Interviewer: The target is a four helix bundle protein from Bacteroidota: MQNFKELHIWQESMELVKEIYIITSAYPEAEKFGLVQQMRRAAVSIPSNIAEGAGRNSLLEFKRFLTISISSSNELETQLGISEMMDFIEEDVSKELQHKINILRKRVYSFIKAIDHSTNTISKT

The starting minibinder is: MTAERRHEIIRELQDAHRALAAEARRLYPGGQIPPARIREALQALGLAMVYLAEPEELDELLDFFDSQ

Folding the sequences together gives this model.
């Protein structure tokens, strides 16, 4: 992998970060160091780990960092669900962002599966 | 590139990947690890599909990889 900025997974995750910062800016002040901080950290972790993995000299290491990005996306999706339950965001905004997270996760999984061309190294689930 | 043409190209890549994977399983049975050259070729075919796919093709692509 040469330039992480040309990867769809990085570009889409950067856009997701922007959207998370926008919606969390309207959250209650009481959540500033709670849910807001956690969601922004989880969101930033996604493109950060994609970029870290793309900078490595091996696709196996890239896969490891992509797996971390998937974990962060799961955390963020859970936090979006909590946000909707607390009425911090409207249902249609939550659904749109969850759809974007799902698309991003599918792209990241596709990269991981393509990197693991040996059936014995990927088939652990 | 039109969506129809993209789908056609992705299918052709899938066919090539299937053929090479089947040959690798035939040549290296019982959990043997194929040579790096074959593994890298399968990886390159898979990555080509990933780079070409649009969101509407991702479910099919994931199903393809899971079937391998």
């Amino acid at each position: 992998m040469q330039n992480f900025k040309e990867l769809h997974i990085w570009q889409e995750s950067m856009e997701l970060v922007k959207e998370i910062y926008i919606i969390t800016s309207a959250y209650p002040e009481a959540e500033k160091f709670g849910l807001v901080q956690q969601m922004r950290r989880a969101a930033v972790s996604i493109p950060s780990n994609i970029a870290e993995g793309a900078g490595r000299n091996s696709l196996l290491e890239f896969k490891r960092f992509l797996t971390i990005s998937i974990s962060s996306s799961n955390e963020l999706e859970t936090q979006l669900g909590i946000s909707e339950m607390m009425d911090f965001i409207e249902e249609d905004v939550s659904k749109e962002l969850q759809h974007k997270i799902n698309i991003l996760r599918k792209r990241v999984y596709s990269f991981i599966k393509a990197i693991d061309h040996s059936t014995n190294t990927i088939s652990k689930t | 590139m039109t969506a129809e043409r993209r789908h056609e190209i992705i299918r052709e890549l899938q066919d090539a990947h299937r053929a090479l994977a089947a040959e690798a399983r035939r040549l290296y049975p019982g959990g043997q690890i194929p040579p790096a050259r074959i593994r890298e070729a399968l990886q390159a075919l898979g990555l080509a599909m990933v780079y070409l796919a649009e969101p509407e093709e991702l479910d099919e692509l994931l199903d393809f990889f899971d079937s391998q």

All structures and outcomes here are computed predictions, not measurements, and real binding may differ.

Can Val50Ala in the binder be regarded as beneficial?

Designer: Val50, on helix 2, rests against target Ser110 and Phe111. Yes, the substitution is predicted to help. Alanine keeps both contacts, while binder Leu47 reaches target Leu59 and binder Glu54 gains a salt bridge to target Arg107, though binder Tyr51 loses target Phe111. The smaller side chain may let the helix settle closer. This mutant becomes the parent sequence.

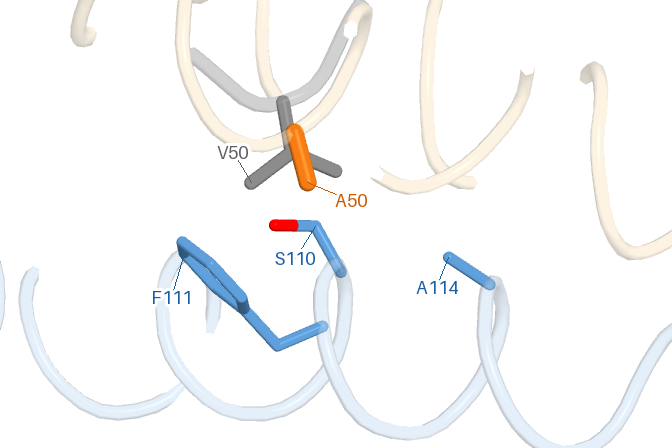
Val50Ala, with the old side chain gray, the new one orange, and target Ser110, Phe111 and Ala114 blue. Throughout, dashed lines are the polar contacts of just the one model drawn; some don't hold up in repeat predictions, and the text doesn't count them.

Interviewer: How is Leu47Arg+Leu58Glu expected to bind compared with the parent sequence?

Designer: Leu47 touches target Leu59, Phe111 and Ala114, and Leu58, on helix 3, lies along target Lys106 and Arg107. Predicted binding is far weaker, with no reliable placement of the binder. Burying charge is probably costly, but neither substitution can be singled out.

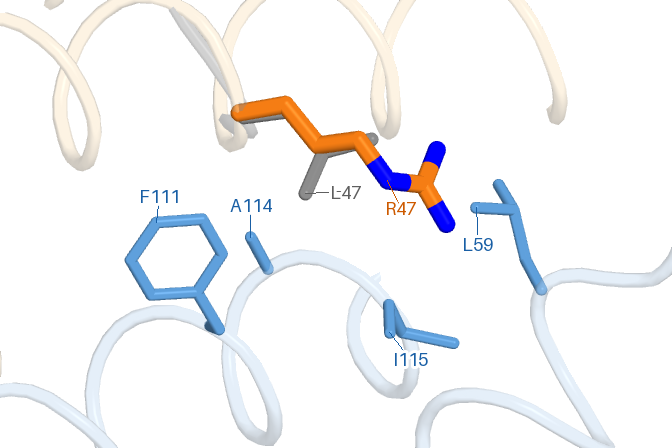
Leu47Arg, overlaid on the earlier pose, with target Leu59, Phe111, Ala114 and Ile115.

Interviewer: Which direction does modelled affinity move with Gln43Asn+Ala53Ile?

Designer: Gln43, on helix 2, touches target Leu59 and hydrogen-bonds to target Ser118 and the Ile115 backbone. The loop backbone at Ala53 bonds to target Arg107. Predicted affinity moves downward. Ile53 keeps its bond, but Asn43 only rests against Leu59 and Ser118, perhaps too short for glutamine's hydrogen bonds.

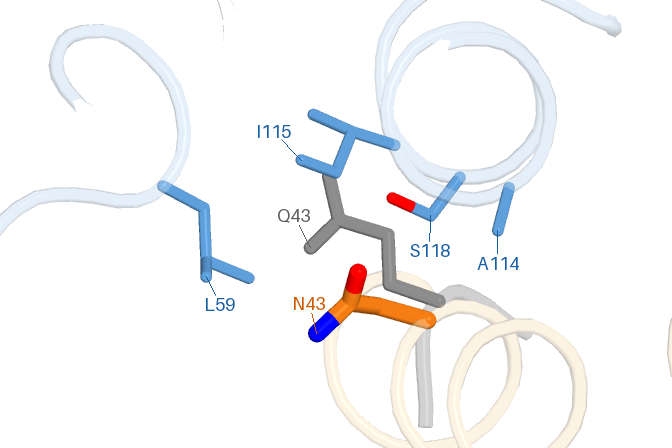
Gln43Asn with target Leu59, Ala114, Ile115 and Ser118.

Interviewer: Would Pro34Gly be expected to raise or lower binding?

Designer: Pro34 sits in a loop against target Ile122. Binding is expected to stay about the same. Glycine only grazes Ile122, but new contacts elsewhere, including binder Tyr51 with target Phe111, may compensate. It is not carried forward.

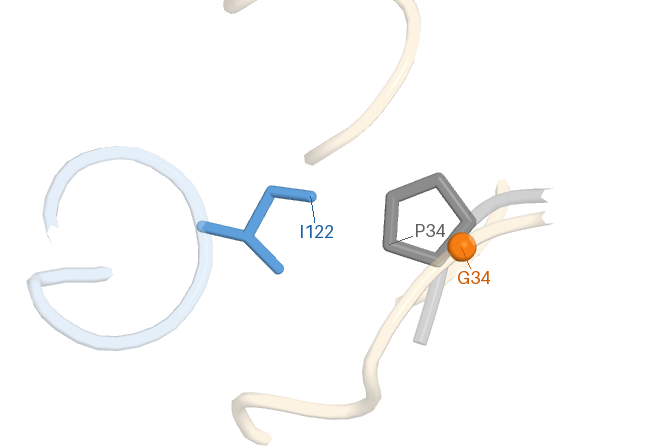
Pro34Gly with target Ile122.

Interviewer: True or false: Leu47Ala+Tyr51Leu is predicted to bind less tightly than the parent sequence.

Designer: Leu47 covers the target's Leu59, Phe111 and Ala114 patch, and Tyr51, a turn along, meets target Leu7. True, it is predicted to bind far less tightly, and no dependable pose emerges. Shrinking both side chains plausibly removes too much hydrophobic surface.

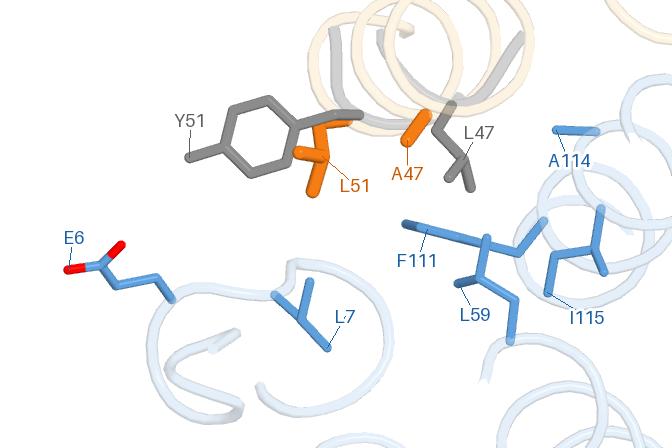
Leu47Ala+Tyr51Leu with target Leu7, Leu59, Phe111 and Ala114.

Interviewer: Imagine a mutant differing only by Leu47Ile+Ala50Leu. How would its predicted affinity compare?

Designer: Leu47 occupies that same patch, and Ala50 faces target Ser110 and Phe111. Modelled affinity is much lower, and the binder's position is uncertain. Leucine may crowd position 50, and isoleucine's branching may fit poorly at 47.

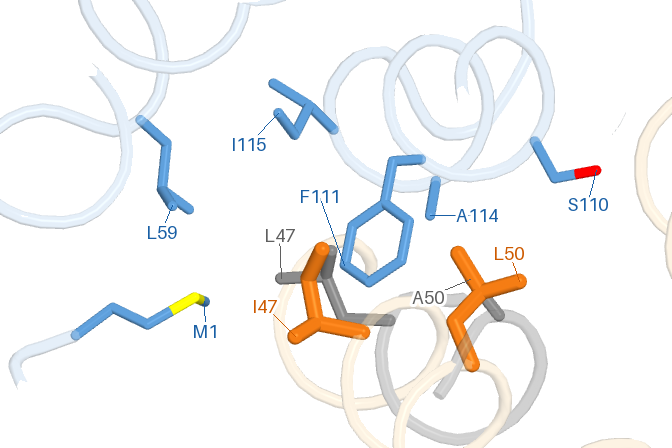
Leu47Ile+Ala50Leu with target Leu59, Ser110, Phe111 and Ala114.

Interviewer: Can Glu12Arg+Tyr51Met be considered beneficial?

Designer: Binder Glu12, on helix 1, has no lasting target contact, while Tyr51 touches target Leu7. Yes, the pair is predicted to be beneficial and joins the parent sequence. Met51 lies against target Met1 and Phe111, whereas Arg12 finds no steady partner. Flexible methionine may suit this nonpolar surface, though its effect is not isolated.

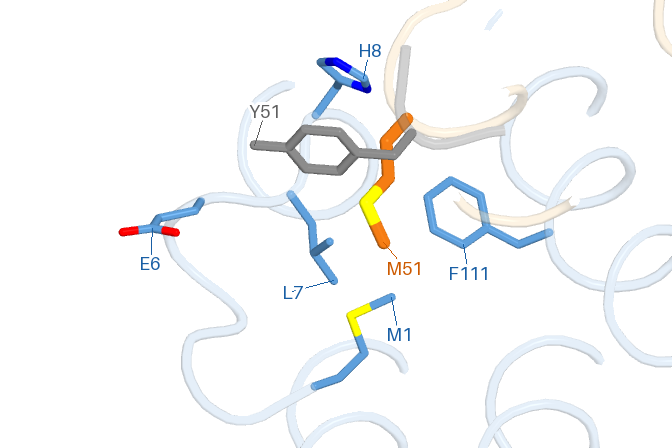
Tyr51Met with target Met1, Leu7 and Phe111.

Interviewer: Describe how Leu47Ile alone is expected to bind compared with this parent sequence.

Designer: Leu47 now touches target Met1, Leu59, Phe111 and Ala114. The mutant is predicted to bind more weakly. Isoleucine loses Met1 and Ala114, although binder Arg39 gains target Ser118. The two side chains are isomers, so shape seems to matter here.

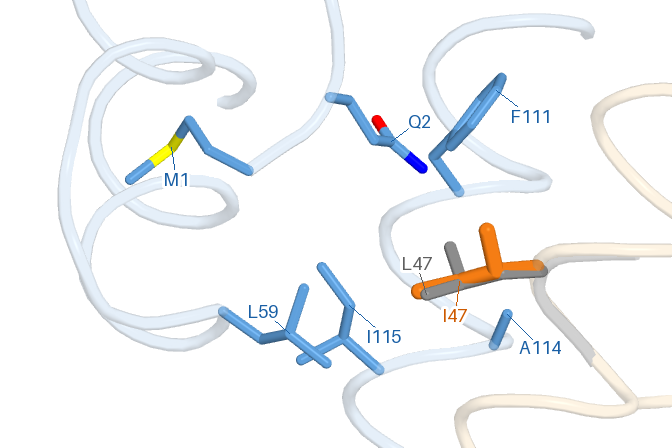
Leu47Ile with target Met1, Leu59, Phe111 and Ala114.

Interviewer: Which way does predicted affinity move with Ala53Pro?

Designer: Ala53 hydrogen-bonds through its backbone to target Arg107. Computed affinity goes down. Proline keeps that bond, and binder Leu61 gains target Ser110, but binder Glu54 loses its salt bridge to Arg107. The rigid ring may restrict the loop unfavorably.

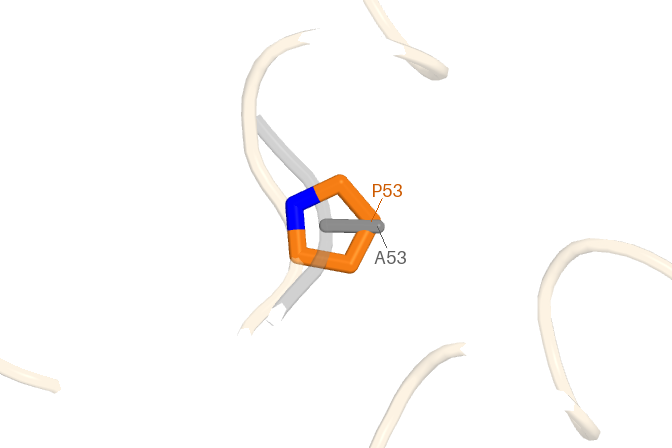
Ala53Pro, with no target residue near enough to draw.

Interviewer: Would Gln32Ile+Leu47Met be predicted to raise or lower binding?

Designer: Gln32, in a loop, has no stable target contact, while Leu47 spans target Met1, Leu59, Phe111 and Ala114. The pair is expected to lower binding. Ile32 stays unengaged, and Met47 trades Leu59 and Ala114 for target Phe62, possibly a poorer fit.

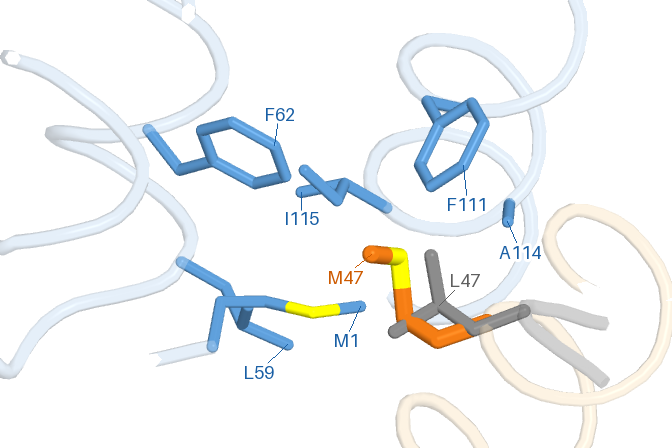
Leu47Met with target Met1, Leu59, Phe62, Phe111 and Ala114.

Interviewer: True or false: Leu62Phe+Gln68Met is expected to bind less tightly.

Designer: Leu62, on helix 3, nestles among target Lys106, Tyr109, Ser110 and Lys113, and the terminal Gln68 touches target His117. True, predicted binding is much weaker, without a trustworthy pose. Phenylalanine may be too bulky for that space, although Met68 could contribute.

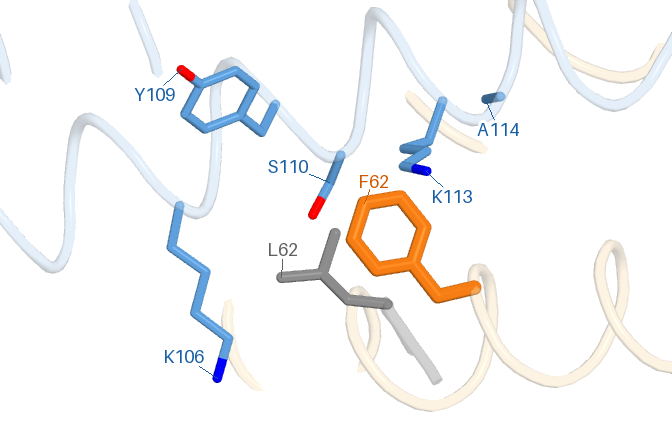
Leu62Phe with target Lys106, Tyr109, Ser110 and Lys113.

Interviewer: Suppose the only difference is Leu47Met. How would computed affinity compare?

Designer: Leucine again starts against target Met1, Leu59, Phe111 and Ala114. Predicted affinity is far lower. Methionine touches only target Phe62 and Phe111, suggesting that an unbranched chain covers this patch poorly. The contacts do not clearly explain the milder loss alongside Gln32Ile.

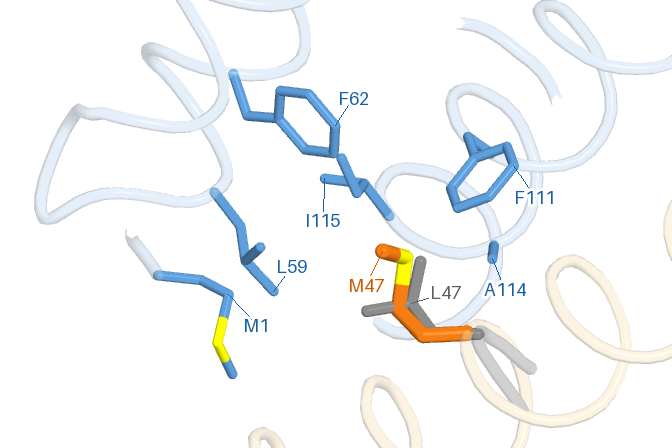
Leu47Met with target Met1, Leu59, Phe62, Phe111 and Ala114.

Interviewer: Can Ala50Val+Met51Tyr be regarded as beneficial?

Designer: Ala50 meets target Ser110 and Phe111, and Met51 meets target Met1 and Phe111. No, restoring the starting residues is predicted to be detrimental. Valine keeps alanine's contacts, tyrosine swaps Met1 for target Leu7, and binder Leu47 loses target Leu59. That fits the idea that a small residue at 50 helps seat Leu47.

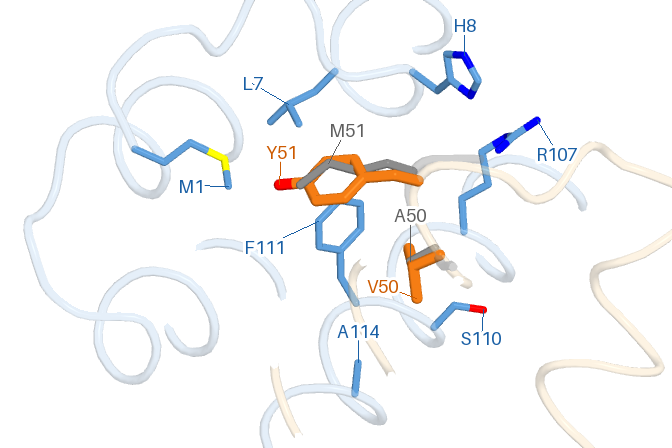
Ala50Val+Met51Tyr with target Met1, Leu7, Ser110 and Phe111.

Interviewer: How is Ala41Gly+Pro55Asp expected to bind relative to the parent sequence?

Designer: Ala41, on helix 2, has no consistent target contact, and Pro55 begins helix 3 against target Ile103 and Arg107. This mutant is predicted to bind more tightly and becomes the parent sequence. Asp55 keeps Ile103 and forms a salt bridge with Arg107, which binder Glu54 gives up. The new pairing may outweigh repulsion from nearby target Glu12, but Gly41 could also matter.

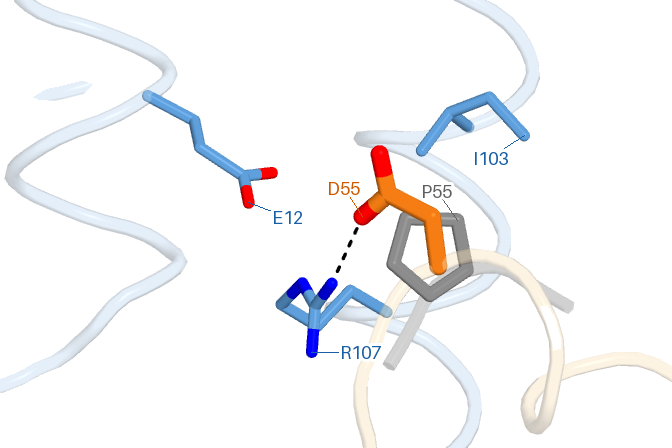
Pro55Asp with target Glu12, Ile103 and Arg107.

Interviewer: Where does modelled affinity go with Asp55Glu?

Designer: Asp55 touches target Ile103 and pairs with target Arg107, close to target Glu12. Predicted affinity stays roughly put. Glu55 keeps Ile103, avoids Glu12 and hydrogen-bonds to target His99, while binder Glu54 reclaims Arg107. These exchanges seem to balance, and aspartate stays.

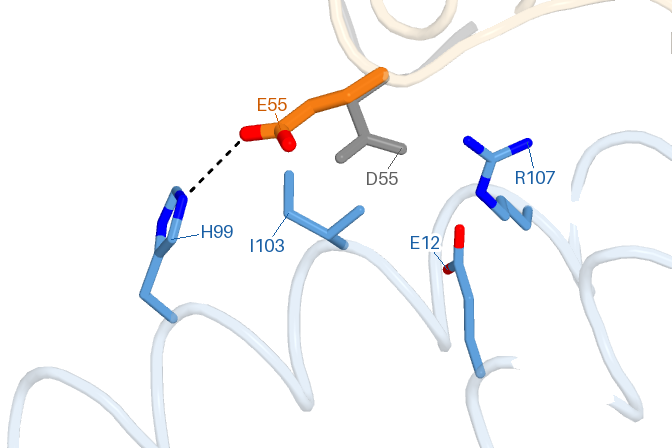
Asp55Glu with target Glu12, His99, Ile103 and Arg107.

Interviewer: Is Leu47His+Glu54Leu predicted to raise or lower binding?

Designer: Leu47 covers its hydrophobic patch, while loop residue Glu54 only skims target His8 and Arg107. The pair is expected to lower binding sharply, and no convincing pose appears. Polar histidine probably suits the patch badly, though losing the acid at 54 may add to the cost.

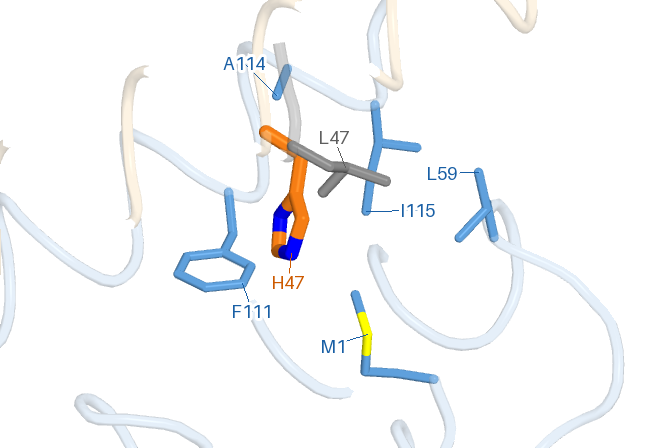
Leu47His, overlaid on the earlier pose, with target Met1, Leu59, Phe111 and Ala114.

Interviewer: True or false: Glu57Asp is predicted to bind less tightly.

Designer: Glu57, on helix 3, makes no persistent target contact. False, the mutant is predicted to bind more tightly, and it becomes the parent sequence. Aspartate has no steady partner either, so the contacts do not explain the gain.

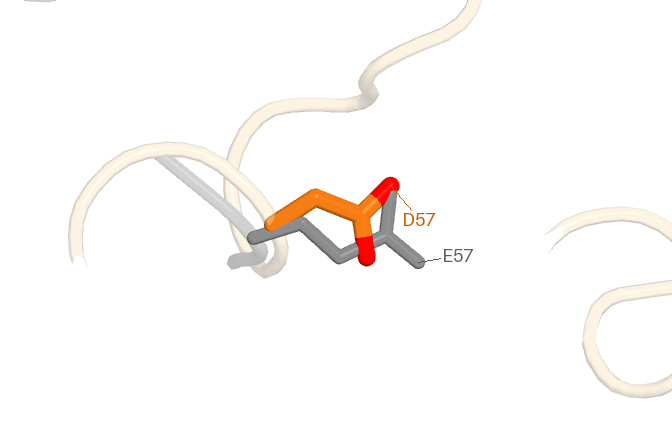
Glu57Asp, with no target residue near enough to draw.

Interviewer: Imagine changing only Gly46Val. How would predicted affinity compare?

Designer: Gly46, on helix 2, just brushes target Ala114. Modelled affinity is far lower, and the binder cannot be placed reliably. Glycine probably allows a close approach between helices that valine blocks.

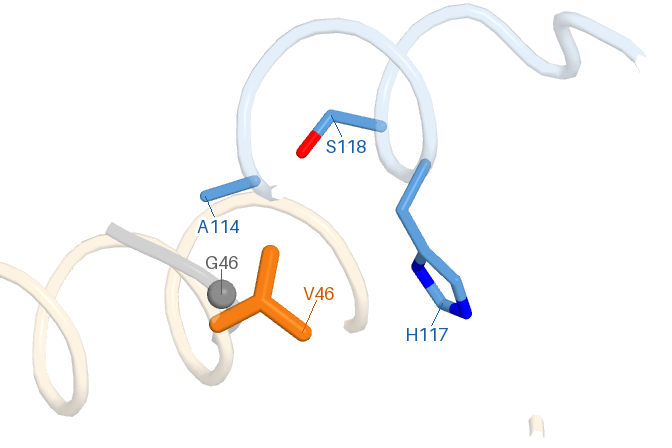
Gly46Val with target Ala114, His117 and Ser118.

Interviewer: Which design is best overall?

Designer: It carries Glu12Arg+Ala41Gly+Val50Ala+Tyr51Met+Pro55Asp+Glu57Asp and is predicted to bind far better than the start, with a confidently modelled interface. Its sequence is: MTAERRHEIIRRLQDAHRALAAEARRLYPGGQIPPARIREGLQALGLAMAMLAEDEDLDELLDFFDSQ

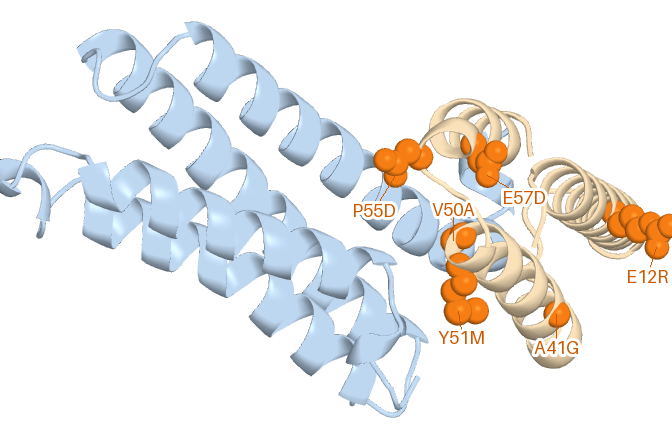
The final complex, with the target pale blue, the binder pale orange, and side chains that differ from the start as orange spheres.

Interviewer: What does this target want from a binder?

Designer: The predictions favor a closely fitted hydrophobic face on helix 2: leucine at 47 against target Leu59, Phe111 and Ala114, flanked by small residues, glycine at 46 and alanine at 50. Paired substitutions also point to methionine at 51 and glutamine at 43, which reaches the target's Ile115 backbone.

In the loop and helix 3, they favor alanine over proline at 53 and an acid at 54 or 55 paired with target Arg107. Binder Leu58, Leu62 and Phe65 provide nonpolar packing, while binder Asp59 and Asp66 form salt bridges with target Lys106 and Lys113, although those aspartates and Phe65 are never varied.

The predictions argue against bulk at 46 or 50 and against replacing Leu47, even with a similar hydrophobic residue. Less certainly, they disfavor a charge at 58 or an aromatic ring at 62.